# Swapping side chains in a nanobody against Cas2

The target was the bacterial CRISPR-associated endoribonuclease Cas2.

Target sequence: MPMTVVVTRDVADRYRGFLASVMPEVAPGVYVSPEVSRAVRERIWTVLSDWWATMPGGSVVMSWRDGTSAGGLGLAMLGTPPVELADLDGVLVVRRKASTPPVL

Starting nanobody, numbered sequentially along the chain: QVQLVESGGGLVQAGGSLRLSCAASGYIDSIFLVGWFRQAPGKEREGVAAMFTDLEEALYADSVKGRFTISRDKGKNTVYLQMDSLKPEDTATYYCAALLSRSRSGDLIQWGQGTQVTVSS

Modelled complex:
């Protein structure tokens, strides 16, 4: 199974408690597992997103190997991450996120 | 609103087996994940095994994979941890945990009281 990585920053305690129950915490707020299937990964993200609707704060980034995406990188985010991660021809690069106007 | 009660801990020789049980009561319809954690003295608490209530797939720490099995009895609202081929390194207090979709207190993680597992060499 491909590696799944979740990185949290300044989130409510429930996020870290939940992630610790389903993924090894390899550093404070950093969770890594090769044993997370697509179904489990999607369920984890649903939990985080649902909690975010009522208790936002900080940031959460999830990344995984995705054979169906350009560059092979799956990425999901909550909050205002300082940068966007992109995969350019097998090289992971970092770029500054542009502001997006609100949808009216 | 959800109570968890662990049982089945004890003293066992290396290579032996134990089965932990965790009975859930109260507002159990809110539970979406159940699992087992353990904590040895002087160490941080670590996840051992978990499963979502709506998936068949279970998750395990690398250190217990192939030796431990988590399972559920929906009819009894009980979660089990079958621990085989026990090692002295498995000595810890084992906690059952349940994660809730909603809670009045805002605390969405419920813990049992813990049960001691001691594996002698």
């Amino acid at each position: 199974m491909p590696m799944t990585v979740v990185v949290t920053r300044d989130v409510a305690d429930r996020y870290r408690g939940f992630l610790a129950s389903v993924m090894p915490e390899v550093a404070p707020g950093v969770y890594v597992s090769p044993e997370v299937s697509r179904a489990v990964r999607e369920r984890i993200w649903t939990v985080l997103s649902d909690w975010w609707a009522t208790m936002p704060g900080g940031s959460v980034v999830m990344s995984w190997r995705d054979g169906t995406s350009a560059g092979g990188l799956g990425l999901a985010m909550l909050g205002t991450p300082p940068v966007e991660l992109a995969d350019l021809d097998g090289v992971l690069v970092v770029r500054r996120k542009a502001s997006t106007p609100p949808v009216l | 609103q959800v109570q968890l009660v662990e049982s089945g801990g004890g003293l066992v020789q290396a290579g032996g087996s134990l089965r932990l049980s965790c009975a859930a009561s109260g507002y159990i319809d809110s539970i979406f994940l159940v699992g087992w954690f353990r904590q040895a003295p002087g160490k941080e608490r670590e996840g051992v095994a978990a499963m979502f209530t709506d998936l068949e797939e279970a998750l395990y720490a690398d250190s217990v994979k192939g030796r431990f099995t988590i399972s559920r009895d929906k009819g009894k609202n009980t979660v089990y941890l079958q621990m085989d081929s026990l090692k002295p390194e498995d000595t810890a207090t084992y906690y059952c945990a349940a994660l809730l979709s909603r809670s009045r207190s805002g605390d969405l993680i419920q813990w049992g009281q813990g049960t001691q597992v001691t594996v002698s060499s």

All structures and the effects of all swaps were inferred from computational predictions, not measured.

## Round 1: E57D

The CDR2 swap E57D seemed unfavorable to predicted binding. Binder E57 had hydrogen-bonded to target S37 and rested against V40, whereas the variant could not be placed confidently. Aspartate keeps the charge but is one carbon shorter, which may have made the fit less comfortable. The starting nanobody remained the parent sequence.

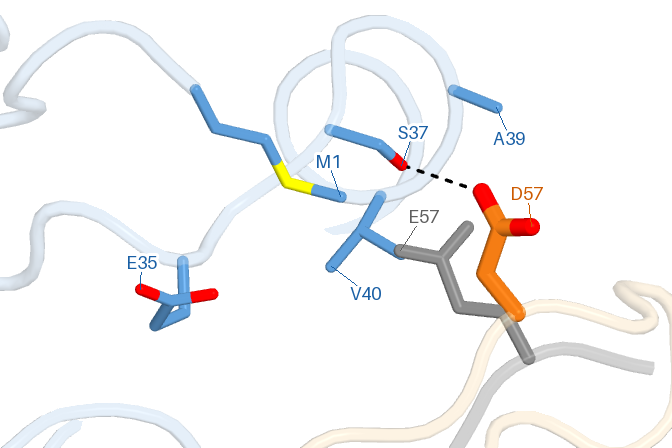
E57D near target S37 and V40, with the old side chain gray, the new one orange and target residues blue. These views use one predicted model apiece and draw its polar contacts as dashes; only those that persist from model to model count as bonds in the text.

## Round 2: L108H

For L108H in CDR3, predicted binding was higher. The leucine had leaned on target R14 and W51, while the histidine made no consistent contact, so the contacts did not explain the gain. L108H was carried forward in the parent sequence.

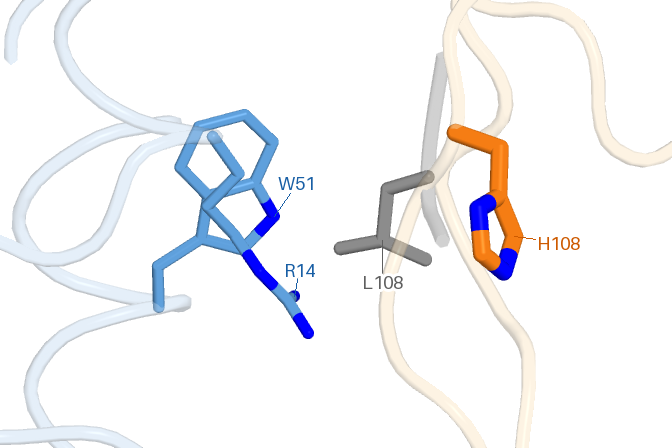
L108H beside target R14 and W51.

## Round 3: F32Y

When F32Y was introduced into CDR1, binding was predicted to weaken sharply. Binder F32 had nestled against target F18, V47 and W51, and the variant had no reliable pose. Tyrosine adds only a hydroxyl, suggesting that this hydrophobic patch lacked either room or a hydrogen-bond partner for it. F32 stayed.

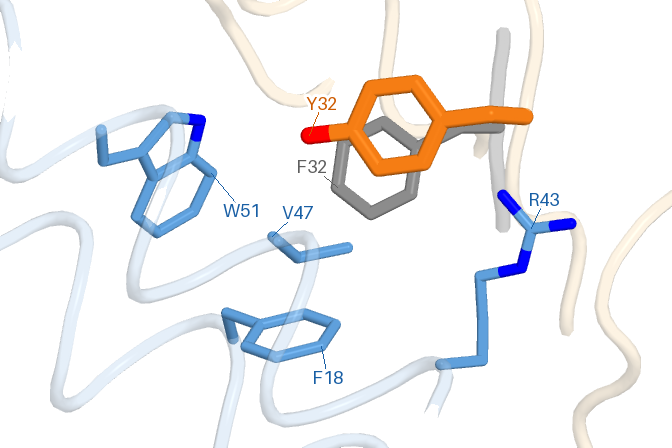
F32Y among target F18, V47 and W51.

## Round 4: L33P

The binder was modified through L33P in CDR1, and its predicted affinity fell steeply. Binder L33 had packed against target F18 and V22; with proline, the docking became uncertain. Proline offers less hydrophobic reach and restricts the backbone, and either could have hurt. The swap was dropped.

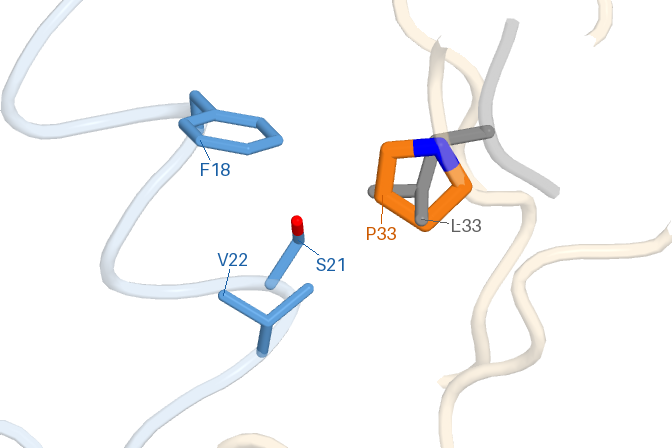
L33P near target F18, S21 and V22.

## Round 5: E57V

Checked in silico, E57V in CDR2 looked like a major downgrade. No trustworthy pose emerged, and E57 was kept. Valine's side chain cannot form glutamate's hydrogen bond to target S37, so this round and the aspartate result together suggested that both polarity and length mattered.

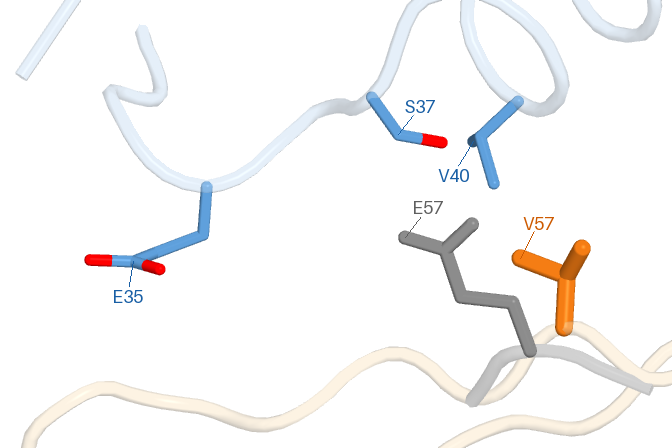
E57V laid onto the earlier design's pose, with target E35, S37 and V40.

## Round 6: G106S and I109V

Placed together in CDR3, G106S and I109V seemed highly unfavorable to predicted binding. In the parent sequence, G106 had only grazed target R14, and I109 target G17. Such light contacts did not explain why the variant lacked a dependable pose. Replacing the flexible glycine might have altered the loop, but neither swap was tested alone, and both were discarded.

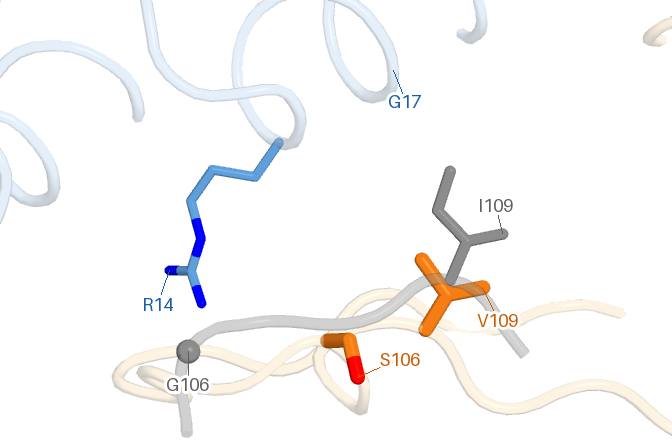
G106S and I109V with target R14 and G17.

## Round 7: F52D and D107I

For F52D in CDR2 with D107I in CDR3, predicted binding was far lower. Binder F52 had sat among target F18, V22, R43 and I44, while D107 had no regular partner. The variant could not be docked with confidence and was set aside. Replacing a ring with a charge in largely hydrophobic surroundings was the likelier cause, although the pairing left that unproven.

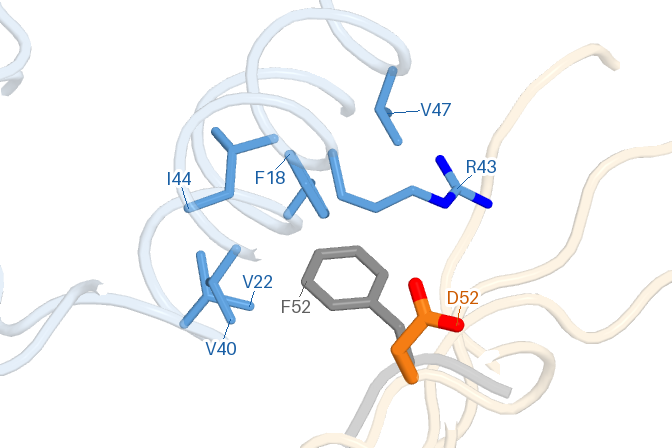
F52D laid onto the earlier design's pose, with target F18, V22, R43 and I44.

## Round 8: L33G

With L33G introduced into CDR1, binding was expected to weaken greatly. Glycine left no side chain to cover target F18 and V22, and the binder's placement became unreliable. Flexible glycine and rigid proline had now both fared badly, pointing to lost leucine packing as a shared cause. L33 was retained.

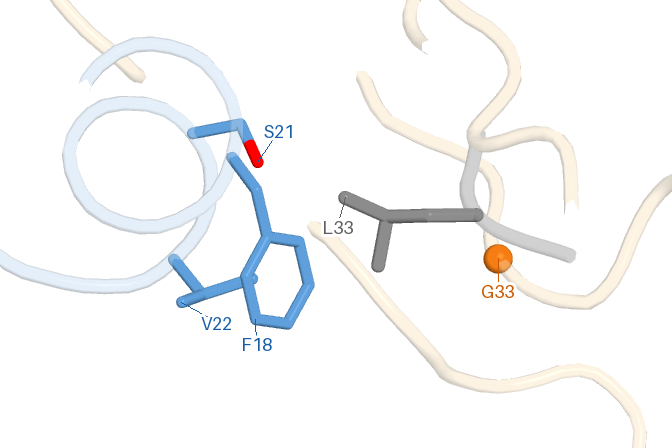
L33G near target F18, S21 and V22.

## Round 9: F52M and D107Y

Through F52M in CDR2 and D107Y in CDR3, modelled affinity fell a long way. There was no convincing pose, and neither swap was kept. Methionine is hydrophobic, but its flexible chain may have been a poor substitute for a flat ring against target F18, V22, R43 and I44. Binder D107 lacked steady contacts, yet it had again been replaced too, so its role remained open.

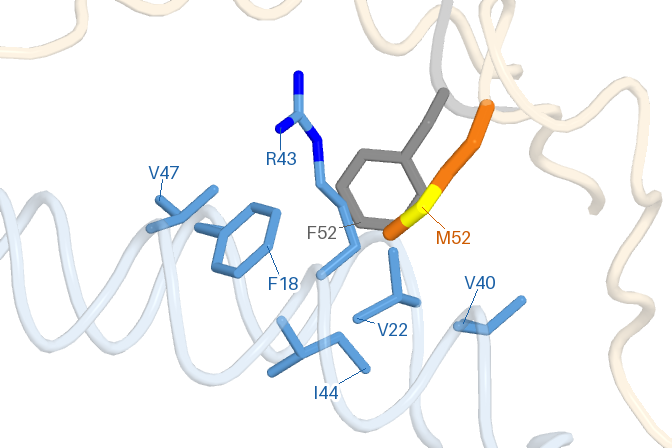
F52M among target F18, V22, R43 and I44.

## Round 10: I28T and L99F

Evaluated computationally, I28T in CDR1 with L99F in CDR3 looked like an upgrade. Binder position 28 made no lasting target contact before or after. L99 had touched target F18, and the larger F99 extended that packing to G17 and S21. Because glycine has no side chain, G17 plausibly left room for a ring to lie against the helix, though the gain could be credited only to the pair. Both swaps entered the parent sequence.

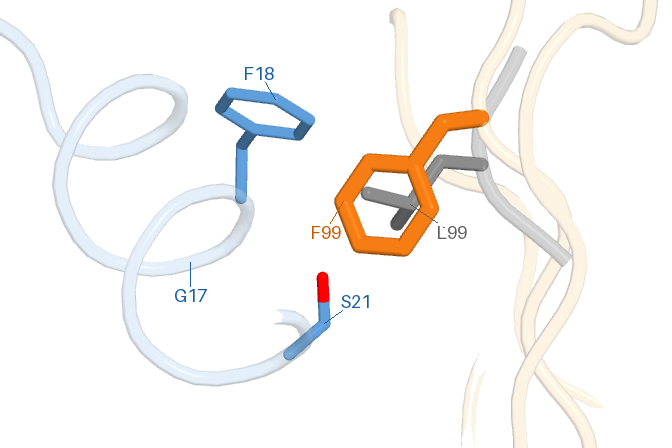
L99F beside target G17, F18 and S21.

## Round 11: L59F

In CDR2, L59F appeared unfavorable to modelled binding. Both side chains packed against target V22 and V40. Elsewhere, binder A50 gained contact with target S21 and binder L100 gained a backbone hydrogen bond to target W51, but binder F99 lost its contact with S21. The bulkier ring may have shifted the interface at a cost that the new contacts did not repay. L59 stayed.

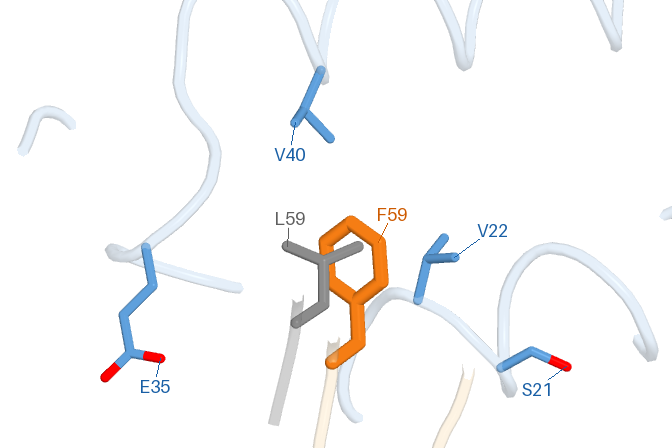
L59F near target S21, V22 and V40.

## Round 12: F52Y and L100I

For F52Y in CDR2 with L100I in CDR3, computed binding was much lower. Binder L100 had merely brushed target W51, whereas F52 had been well packed, and the variant's pose was uncertain. A hydroxyl may have suited the hydrophobic site around target F18, V22 and I44 poorly, or isoleucine's branching may have disturbed CDR3. Neither swap was adopted.

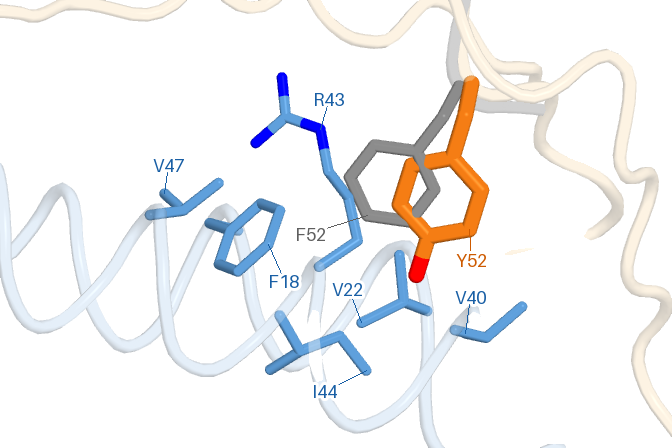
F52Y laid onto the earlier design's pose, with target F18, V22, R43 and I44.

## Round 13: L33P

When L33P was tried again, now alongside T28 and F99, binding was predicted to weaken severely. Leucine's packing against target F18 and V22 once more gave way to an unreliable pose. The broader contact from binder F99 apparently could not compensate, and L33 remained.

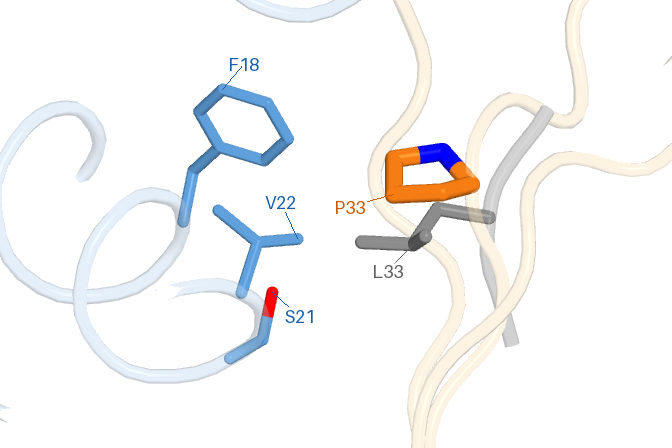
L33P with target F18, S21 and V22.

## Round 14: D54S

The binder was altered through D54S in CDR2, and its expected affinity dropped sharply. Binder D54 had packed against target R43 and formed a salt bridge with it, while serine hardly reached that arginine. Losing the complementary negative charge probably accounted for the drop. D54 was kept.

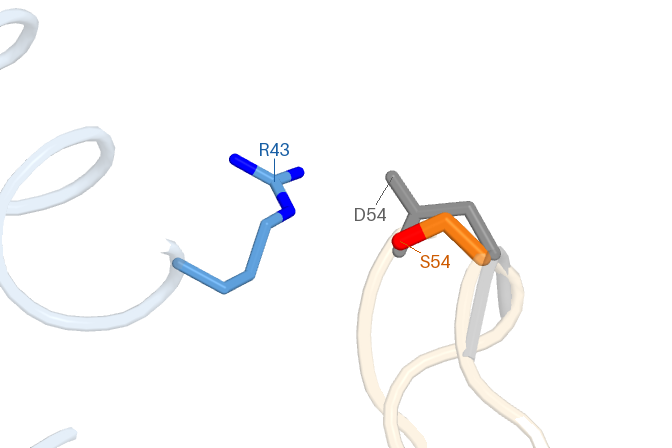
D54S beside target R43.

## Round 15: E57D and H108L

Checked in silico, E57D in CDR2 with the CDR3 reversion H108L looked like a downgrade. This time D57 preserved the contacts with target S37 and V40, and binder K65 gained packing against target E35. H108 had by now acquired a hydrogen bond to target R14; leucine gave that up and lay against R14 and W51. The lost bond may have contributed, but earlier rounds had favored both E57 and H108 individually. The parent sequence was unchanged.

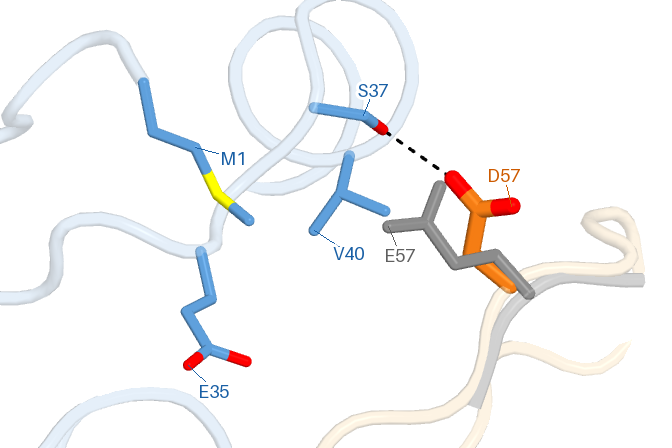
E57D near target E35, S37 and V40.

## Round 16: H108Y

Placed in the parent sequence, the CDR3 swap H108Y seemed favorable to predicted binding. Like histidine, tyrosine both hydrogen-bonded to target R14 and packed against it. Its larger ring may have offered the arginine a better surface, although the contacts alone did not distinguish the two. H108Y was carried forward.

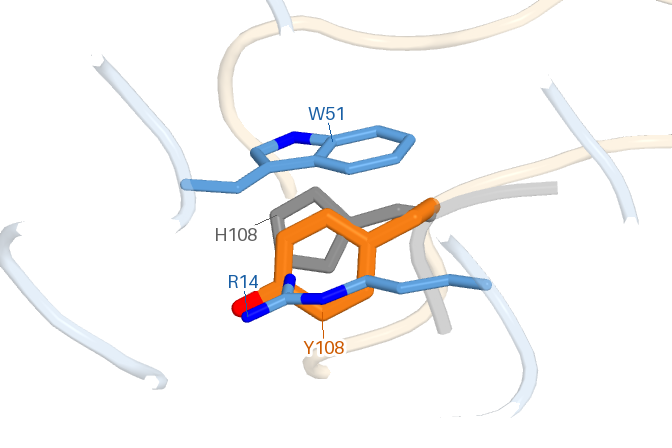
H108Y beside target R14 and W51.

## Round 17: S101D

For S101D in CDR3, predicted binding was about steady. Neither residue engaged the target consistently, so the added charge probably had little to attract or repel. The parent sequence kept S101.

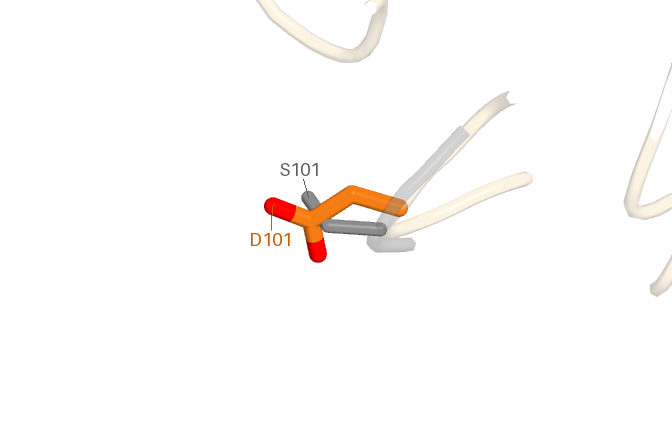
S101D, with no target residue close enough to be drawn.

## Round 18: L59F

When L59F was introduced into the Y108-bearing parent sequence, binding was predicted to weaken greatly. The ring still met target V22 and V40, but both framework F37 and CDR3 F99 of the binder lost contact with target S21. As in round 11, extra bulk seemed to preserve local packing while disturbing it elsewhere. The swap was rejected.

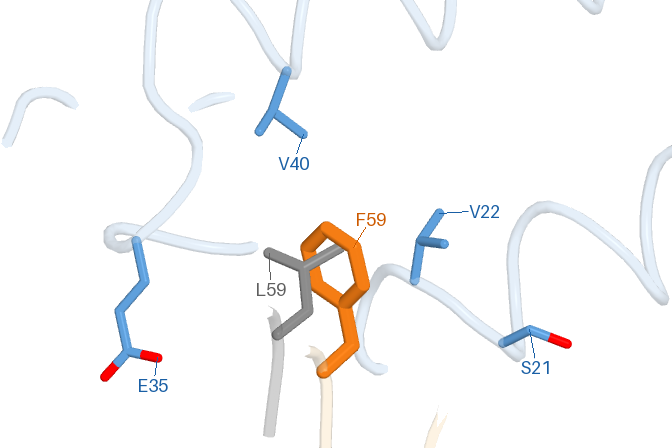
L59F with target S21, V22 and V40.

## Round 19: R102S

The binder was modified through R102S in CDR3, and its computed affinity held roughly level. Neither arginine nor serine had a stable partner on the target, suggesting that this side chain contributed little to the interface. R102 stayed.

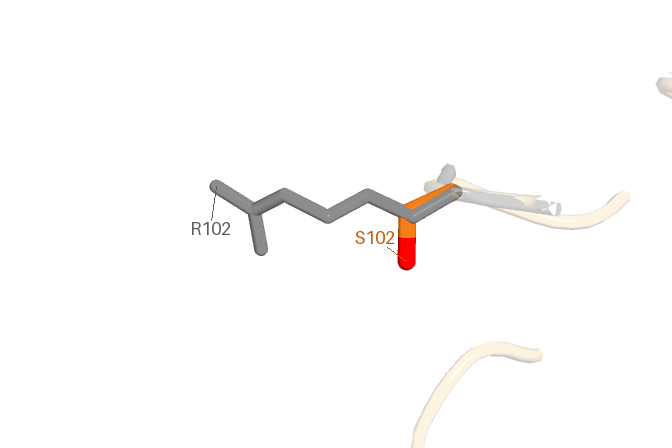
R102S, with no target residue near enough to be shown.

## The resulting design

The best design was the one from round 16, which differed from the start by I28T, L99F and L108Y. It was predicted to bind far better than the starting nanobody, with moderate confidence in the modelled interface.

Final sequence: QVQLVESGGGLVQAGGSLRLSCAASGYTDSIFLVGWFRQAPGKEREGVAAMFTDLEEALYADSVKGRFTISRDKGKNTVYLQMDSLKPEDTATYYCAAFLSRSRSGDYIQWGQGTQVTVSS

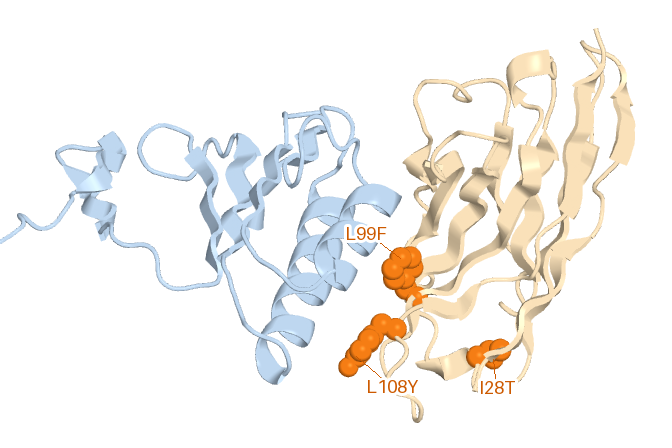
The whole final complex, with the target pale blue, the binder pale orange and side chains that differ from the start as orange spheres.

## What this target wants from a binder

The predictions favored a closely fitted hydrophobic core over the target's helices. Binder F32 covered target F18, V47 and W51, binder F52 lay among F18, V22, R43 and I44, and the leucines at binder positions 33 and 59 met target V22. A phenylalanine at 99 spread across target G17, F18 and S21, though it was introduced only together with T28. Binder F37 and L55 added packing but were never varied.

Around that core, the predictions preferred specific polar partners: a negatively charged D54 for target R43, a full-length E57 for target S37, and a hydrogen-bonding aromatic at 108 for target R14, with tyrosine the best of those tried.

The changes to avoid were a hydroxyl at binder position 32, proline or glycine at 33, a ring at 59, loss of the charge at 54 and shorter side chains at 57. Every replacement of F52 also fared badly, always with a second swap, as did G106S with I109V. The swaps at 101 and 102, which lacked steady target contacts, made little predicted difference.